Mutating a nanobody against a putative N-acetyltransferase

The starting design is a nanobody modelled against a putative N-acetyltransferase, possibly one domain of it, from unclassified Methanomassiliicoccales.

Target sequence: MGVWNEQIVHIRKAVLTDMDELLAIEQACFGNERFDQLVLRNVIVTEGFESFIAHDDAQLVGSAMIYHDKNHGESRIVSIAVMPGRRGKGDGRRFLECLEERALYAGSHRIGLEVRMTNVPAINLYLTSGYEVLGRIHNYFGMGQDALYMEKPLGPM

Starting nanobody: EVQLVESGGGLVQAGGSLRLSCAASGFISSSSIMTWYRQAPGKEREWVAAISGDGNPTYADSVKGRFTISRDNSKNTVYLQMNSLKPEDTAVYYCNVENLYGTRGVKQYWGQGTQVTVSS

This is the structural model for those sequences.
């Protein structure tokens, strides 16, 4: 243990006893658009979905959720949420890398997401992580709130 | 739009069996989660069982070994086979479908419920 003891973000699968922290992340990040407890429970317990929570020591960092469509060999990012006090520290990229590894393990050949057109930091994160814009979805996030569909090929194909 | 119609409820003696059905009209994606909930008078709504599009079930501890959830994707129908029924199983049973799609996309649909009454 040296003078430069750096803390490490630990990402793990979420379990039902994490519900209070998951609800807190939803409230802090999404407000009135948050997933409710019913949705969160089902994402944790239902085969085909994976839910993750992250801490830096005792500090809550965020959560991520992914769906694996085995029939099409594709995974879809359901959510990546970083607590407001954690932004700018690379945690979004850590979650993205985790979800990409999970998609590879699930046998997916591509991973996709929808992102608000106005969310320039997230778009830049995905572009620099090898995602491409493949489409635009009118009103995906509500009236006048279009999404970009972005996708990254995984593995050798 | 998706509409859900539950059926199969009724009055049954303790130890008996019932089979609930919930038929969905409209498009249900393979990523949907179909869930049975129940609510007894004066109590909070309780999650009972859920089944993924791939047919993988999950159960509440209170019903494991007695209830079986299944789905027939060709008919957009979910079933709950309830065996060894107890008076504590008395409740209105609700069908729920969650279409989970893309990033932050969820649409939830609820049935009107079907009454199950288990007499001693």
């Amino acid at each position: 243990m040296g003078v430069w003891n750096e803390q490490i973000v630990h990402i793990r699968k979420a379990v039902l006893t994490d519900m209070d922290e998951l609800l807190a992340i939803e409230q802090a990040c999404f407000g009135n658009e948050r997933f409710d407890q019913l949705v969160l429970r089902n994402v944790i317990v239902t085969e085909g979905f994976e839910s993750f929570i992250a801490h830096d020591d005792a500090q809550l960092v965020g959560s991520a959720m992914i769906y694996h469509d085995k029939n099409h060999g594709e995974s879809r990012i359901v959510s990546i949420a970083v607590m407001p006090g954690r932004r700018g520290k690379g945690d979004g990229r850590r979650f993205l890398e985790c979800l990409e590894e999970r998609a590879l393990y699930a046998g997916s050949h591509r991973i996709g997401l929808e992102v608000r057109m106005t969310n320039v930091p997230a778009i830049n994160l995905y572009l620099t992580s090898g995602y491409e814009v493949l489409g635009r979805i009118h009103n995906y996030f509500g009236m006048g709130q279009d999404a970009l569909y972005m996708e990254k090929p995984l593995g050798p194909m | 739009e998706v509409q859900l119609v539950e059926s199969g409820g009724g009055l049954v003696q303790a130890g008996g069996s019932l089979r609930l059905s919930c038929a969905a009209s409209g498009f249900i994606s393979s990523s949907s989660i179909m869930t049975w909930y129940r609510q007894a008078p004066g109590k909070e709504r309780e999650w009972v069982a859920a089944i993924s599009g791939d047919g993988n079930p999950t159960y509440a501890d209170s019903v494991k070994g007695r209830f079986t959830i299944s789905r027939d994707n060709s008919k957009n129908t979910v079933y709950l086979q309830m065996n060894s029924l107890k008076p504590e199983d008395t409740a209105v049973y609700y069908c729920n479908v969650e279409n989970l799609y893309g990033t932050r996309g969820v649409k939830q649909y609820w049935g009107q419920g079907t009454q199950v009454t288990v007499s001693s």

Residues are numbered sequentially along each chain, with no antibody scheme. The nanobody's framework residues Y37, W47 and W110 rest against the target helix carrying L38, N42 and V45. CDR1 touches target N42, F49 and Y67, CDR2 lies by target E47, and CDR3 reaches target V78, E114 and Y140.

All structures and outcomes here are computed predictions, not measurements. Each variant is made from, and compared with, the template: the best design so far. Mutations are always in the nanobody, and target residues are marked as such.

1. In the starting design, T35 in CDR1 hydrogen-bonds to target N42, while in CDR3 L100 touches target F49 and T103 hydrogen-bonds to target I77, E114 and Y140. How does T35H+L100I+T103D fare? It scores far below the template, and no reliable complex is predicted. An aspartate beside target E114 could be repelled, but the three mutations cannot be judged separately.

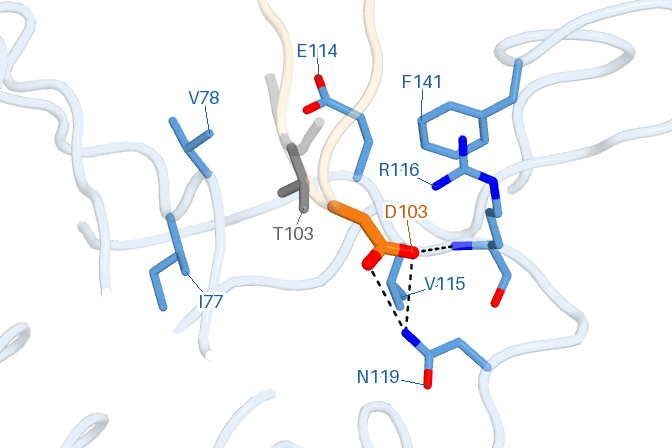
T103D near target I77, E114 and R116, with the old side chain in gray, the new one in orange and target residues in blue. Dashes in these pictures mark polar contacts in a single prediction; the text follows the consensus of the predictions, so the two can differ.

2. I33 in CDR1 rests against target N42, T46 and F49, and E98 in CDR3 touches target V39 and hydrogen-bonds to target N42. What does I33T+E98Y do? This variant lands far below the template. T33 keeps only target T46, Y98 lies against target N42 and F49 without a hydrogen bond, and the nanobody's W47 also loses its bond to target N42. Either mutation could be disturbing the fit around that asparagine.

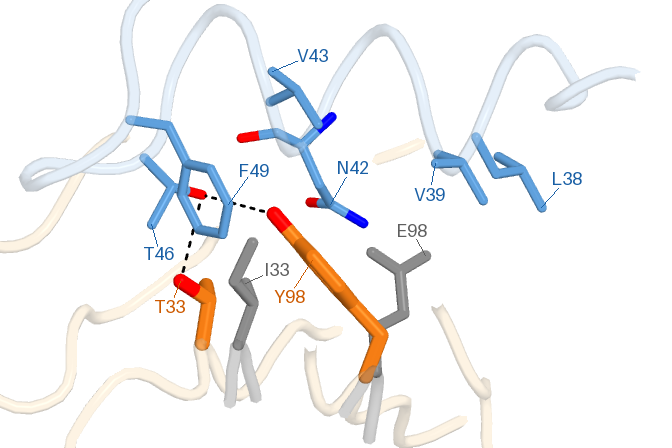
E98Y and I33T with target N42, T46 and F49.

3. D54 in CDR2 only grazes target K70. What follows from D54S? The variant scores above the starting design and becomes the template. S54 hydrogen-bonds to target Y67 through both backbone and side chain. A small, neutral residue probably settles more easily than an acid beside this target loop, which has its own negative charge at D69.

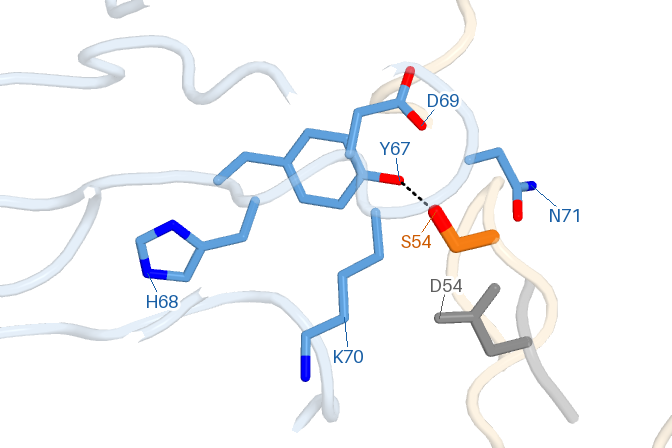
D54S beside target Y67, D69 and K70.

4. A50 in CDR2 brushes target N42 and T46, and T103 bonds to target I77 and E114. R104 in CDR3 forms a salt bridge with target E26, lies against target F30 and F35, and hydrogen-bonds to target E33, V78 and S79. Where does A50G+T103P+R104Q land? It scores far below the template. G50 has no consistent contact, P103 touches only target S79, and Q104 only target F30 and R116. Proline lacks a backbone NH and glutamine lacks a charge, so the lost CDR3 bonds are a plausible cause, though no mutation is isolated.

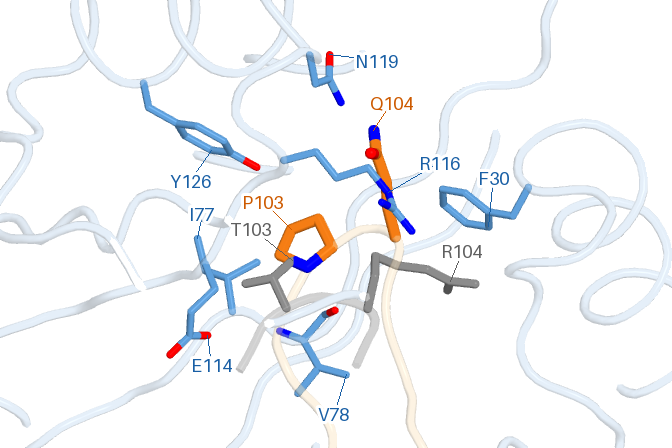
R104Q and T103P with target F30, V78, E114 and R116.

5. G102 in CDR3 makes only faint contact with target R76, I77, V78, E114 and Y140. How does G102Y compare? Its score is below the template's. Y102 lies against target E114 and Y140 and bonds to the latter through its backbone, but the nanobody's Y101 no longer rests on target Y140. The loop may need glycine's small size or flexibility here.

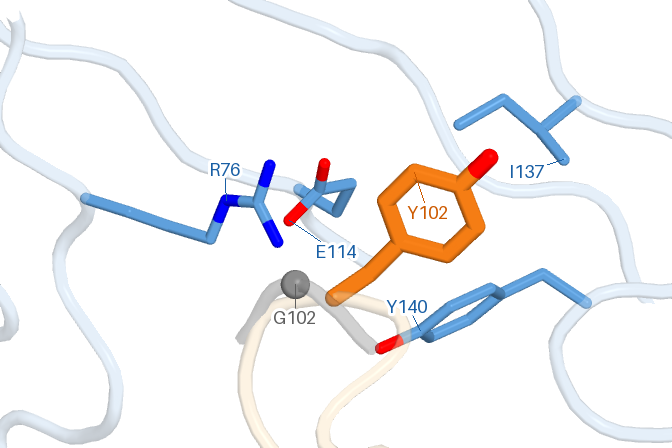
G102Y with target R76, E114 and Y140.

6. R104 pairs with target E26 and has polar and nonpolar contacts across target F30, E33, F35, V78 and S79. What is the effect of R104Y? The variant falls below the template. Y104 touches target F30, E33 and R116, but the salt bridge and hydrogen bonds are gone. The site seems to suit arginine, whose long chain can lie along aromatic rings while its charged tip reaches an acid.

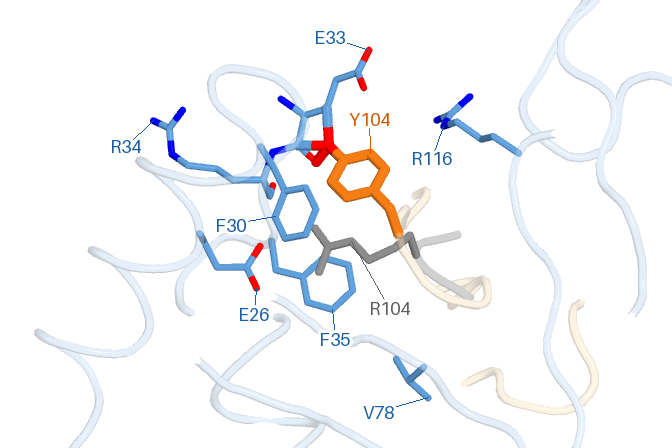
R104Y with target E26, F30, E33 and R116.

7. S30 in CDR1 and S54 both hydrogen-bond to target Y67, and Y101 in CDR3 rests on target Y140 and bonds to it through the backbone. What comes of S30A+S54E+Y101V? The combination scores below the template. A30 and V101 keep their backbone bonds, but V101 loses the ring's packing. E54 trades target Y67 for bonds to the backbone of target K70 and N71, and sits close to target D69. Repulsion there would fit the earlier gain from removing D54, although the other mutations may contribute.

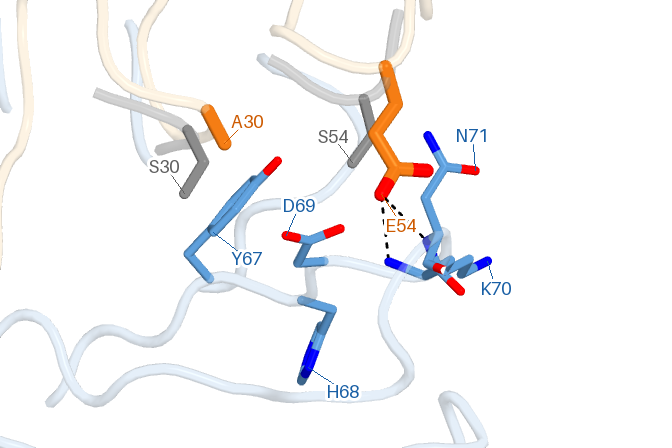
S54E and S30A with target Y67, D69, K70 and N71.

8. E98 touches target V39 and hydrogen-bonds to target N42. How does E98W do? It comes in below the template. W98 lies against target V39, V43 and F49 but leaves target N42, and the bonds to target Y67 from the S30 backbone and S54 side chain disappear. The added nonpolar contact apparently does not make up for the lost hydrogen bonds.

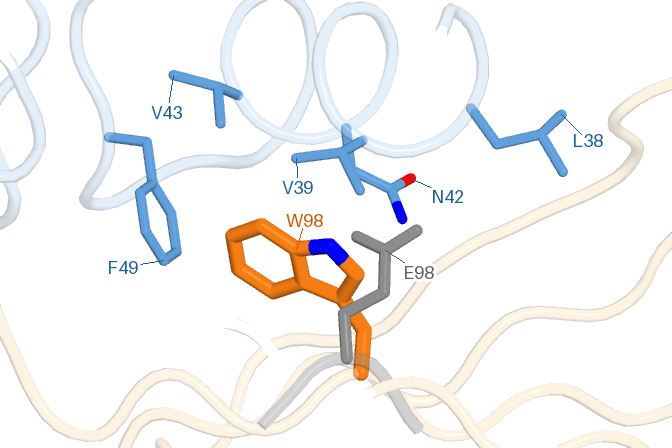
E98W with target V39, N42, V43 and F49.

9. S30 bonds through its backbone to target Y67, S52 in CDR2 skims target T46, E47, F49 and Y67, and T103 bonds to target I77 and E114. What happens with S30R+S52K+T103W? The score drops far below the template's, and the complex is too uncertain for its contacts to be read. All three side chains grow, so crowding is possible, but no one mutation can be blamed.

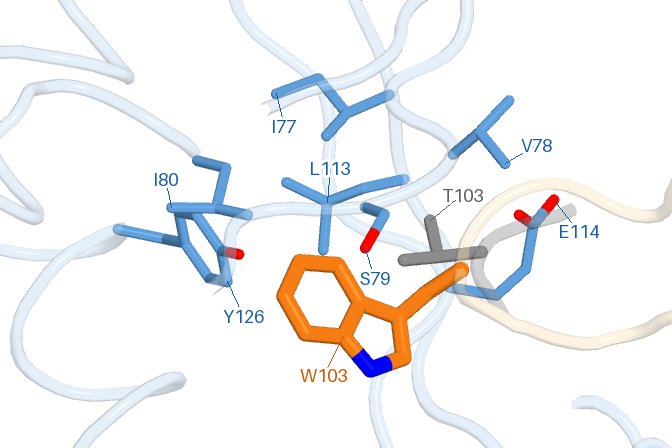
T103W with target I77, V78, L113 and E114.

10. P57 in CDR2 is just within reach of target E47, and Q108 in CDR3 touches target V39 and, in this template, hydrogen-bonds to target D36. How does P57K+Q108V turn out? It scores below the template. K57 forms no salt bridge with target E47, V108 loses target D36 and only grazes target V39, and the nanobody's T58 loses its bond to the backbone of target V45. Losing either glutamine's reach or proline's rigidity could be responsible.

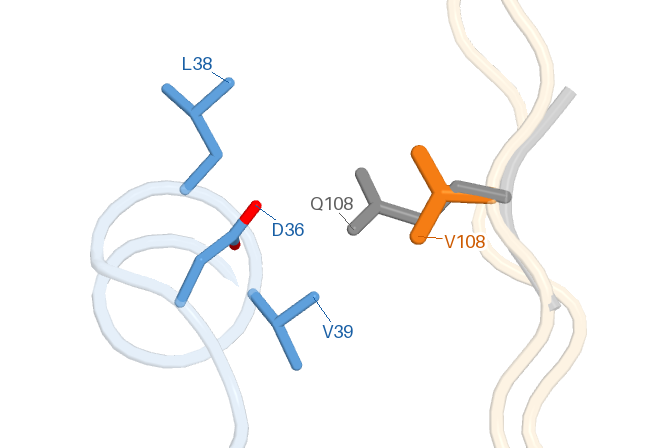
Q108V with target D36, L38 and V39.

11. N56 in CDR2 rests against target E47, E98 bonds to target N42, and T103 bonds to target I77 and E114. What does N56R+E98Y+T103I give? The variant scores far below the template, with no dependable placement on the target. E98Y was also part of variant 2, which makes it a suspect, but there are no contacts to explain the result.

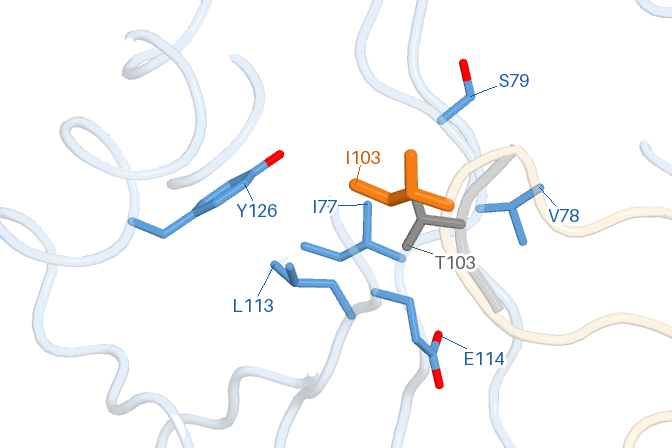
T103I with target I77, V78, L113 and E114.

12. G102 lies in light contact with target R76, I77, V78, E114 and Y140. How does G102N fare? This one scores below the template. N102 presses against target I77, V78 and L113, while the nanobody's R104 loses its hydrogen bonds to the backbone of target E33 and V78. As with tyrosine, a side chain here seems to gain contacts at a neighbor's expense.

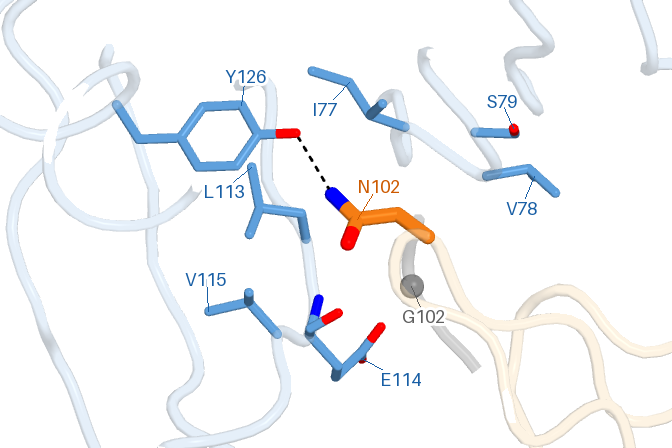
G102N with target I77, V78 and L113, the old nanobody laid onto the new pose.

13. S30 has a backbone bond to target Y67, and N56 rests against target E47. Where does S30R+N56S stand? It scores above the template and takes its place. R30 keeps the backbone bond, forms salt bridges with target D69 and E74, and hydrogen-bonds to target H72, although it also approaches the positive target R76. S56 still touches target E47, and the S54 side chain loses its bond to target Y67. Charge pairing by R30 is the likeliest explanation, but neither mutation is tested alone. Its presence here also suggests that S30R by itself does not explain variant 9.

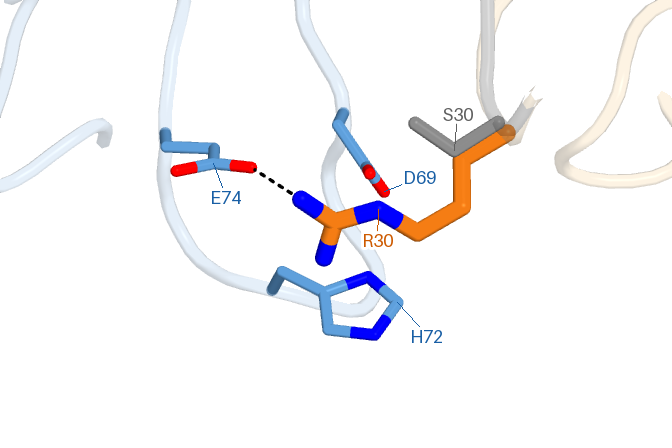
S30R with target D69, H72 and E74.

14. I33 lies against target N42, T46 and F49, and G53 in CDR2 brushes target Y67 and N71. What is the result of I33N+G53N? The pair scores far below the template. N33 hydrogen-bonds to target T46 but loses the other two contacts, and N53 finds no lasting partner. The nanobody's T35 and W47 both lose their bonds to target N42. Together with variant 2, this suggests that position 33 needs nonpolar bulk, though both variants carry a second mutation.

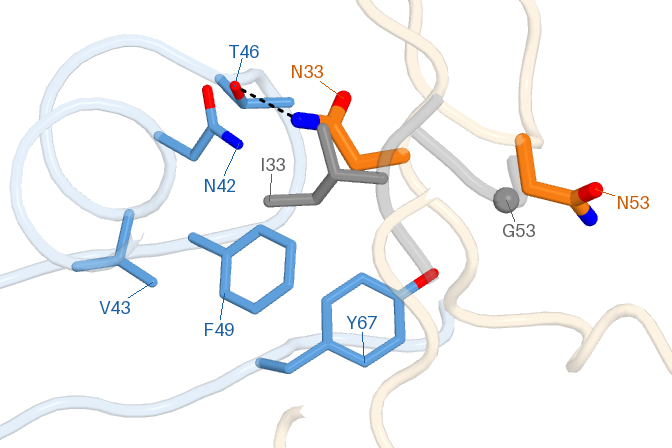
I33N and G53N with target N42, T46, F49 and Y67.

15. T103 hydrogen-bonds to target I77, E114 and Y140. What does T103M do on its own? It scores below the template. M103 touches target S79 and L113 but makes none of those bonds, and the nanobody's R104 no longer rests against target S79. The longer side chain probably keeps the loop's backbone from lying close to target E114.

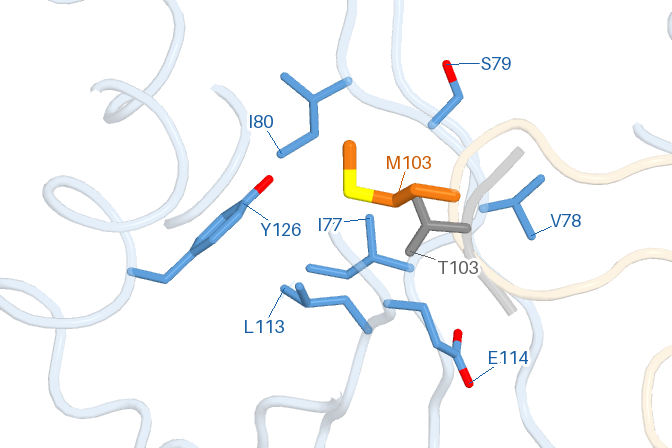
T103M with target I77, S79, L113 and E114.

16. E98 contacts target V39 and N42, with a hydrogen bond to the latter. How does E98F compare? Its score falls far below the template's. F98 touches target V39, N42, V43 and F49, but it cannot hydrogen-bond, and the nanobody's T35 and W47 lose their bonds to target N42 as well. A ring here appears to disrupt the polar network around that asparagine.

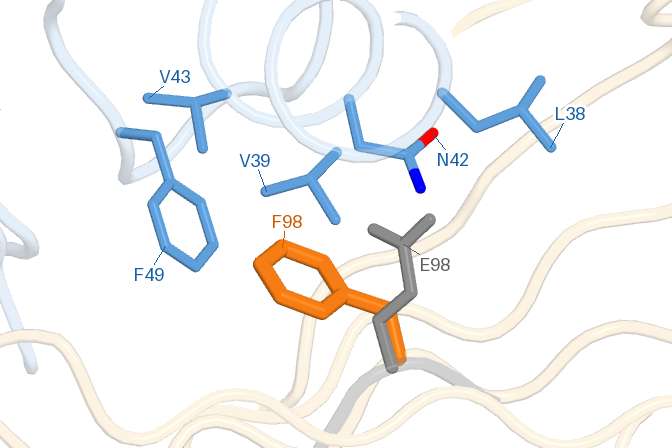
E98F with target V39, N42, V43 and F49.

17. S31 in CDR1 touches target Y67, L100 touches target F49, and T103 bonds to target I77, E114 and Y140. What comes of S31T+L100F+T103V? The variant scores above the template and replaces it. T31 adds contact with target F49, and F100 spreads across target V39, V43, F49 and V78. V103 rests against target L113 and bonds through its backbone to target E114 and R116. The R30 backbone bond to target Y67 and the Q108 bond to target D36 are lost. Fuller nonpolar packing probably helps, and valine's threonine-like shape may preserve the backbone pairing, but the credit cannot be divided.

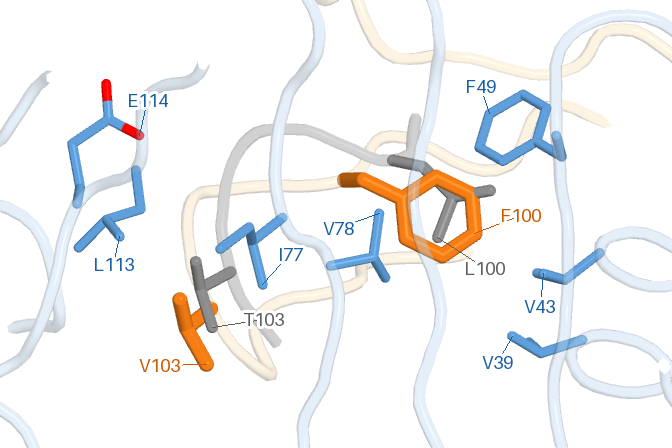
T103V and L100F with target V39, V43, F49, L113 and E114.

18. E98 still touches target V39 and hydrogen-bonds to target N42, now with F100 nearby. How does E98W fare in this setting? It scores far below the template. W98 again lies against target V39, V43 and F49, and F100 picks up target Y67 and R76. The bonds to target N42 from position 98 and T35 are lost, as is the S54 backbone bond to target Y67. Besides weakening the polar network, tryptophan may compete with F100 for the same surface.

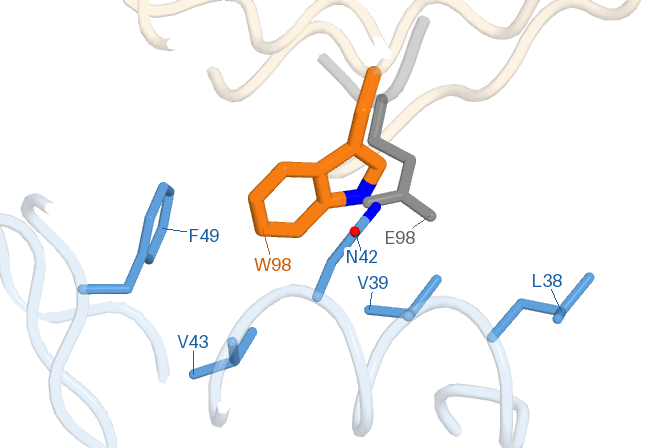
E98W with target V39, N42, V43 and F49.

The best design overall is variant 17, which carries S30R+S31T+D54S+N56S+L100F+T103V. It scores far above the starting design, and its interface is predicted with confidence.

Final nanobody: EVQLVESGGGLVQAGGSLRLSCAASGFISRTSIMTWYRQAPGKEREWVAAISGSGSPTYADSVKGRFTISRDNSKNTVYLQMNSLKPEDTAVYYCNVENFYGVRGVKQYWGQGTQVTVSS

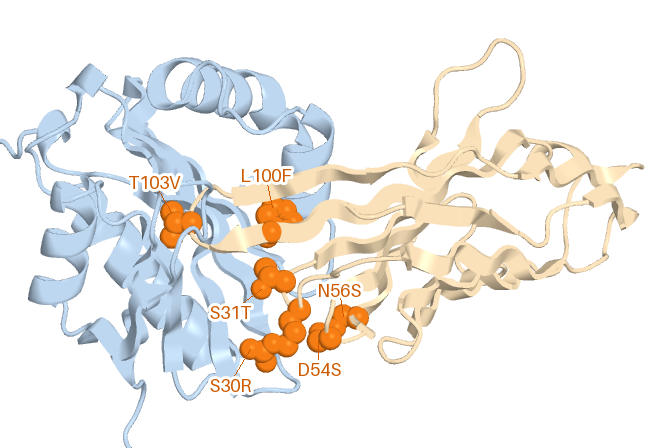
The whole final complex, with the target in pale blue, the nanobody in pale orange and side chains that differ from the start as orange spheres.

Against this target, the predictions favor a polar center with nonpolar packing around it. Target N42 takes hydrogen bonds from the nanobody's T35, W47 and E98, and every aromatic residue tried at 98 scores lower. The nonpolar patch at target V39, V43 and F49 seems better filled by phenylalanine at 100, with I33 and T31 alongside, while Y37 and W110 cover target L38.

At the tip of CDR3, the predictions favor glycine at 102, a compact threonine or valine at 103 whose backbone can bond to target E114, and arginine at 104 to reach target E26 past its F30 and F35. Near target Y67, D69 and E74, they favor a small neutral residue at 54 and probably arginine at 30. The things to avoid are rings at 98, side chains at 102, long residues at 103, loss of the arginine at 104 and acids at 54. On less direct evidence, smaller or polar replacements for I33 also look unfavorable.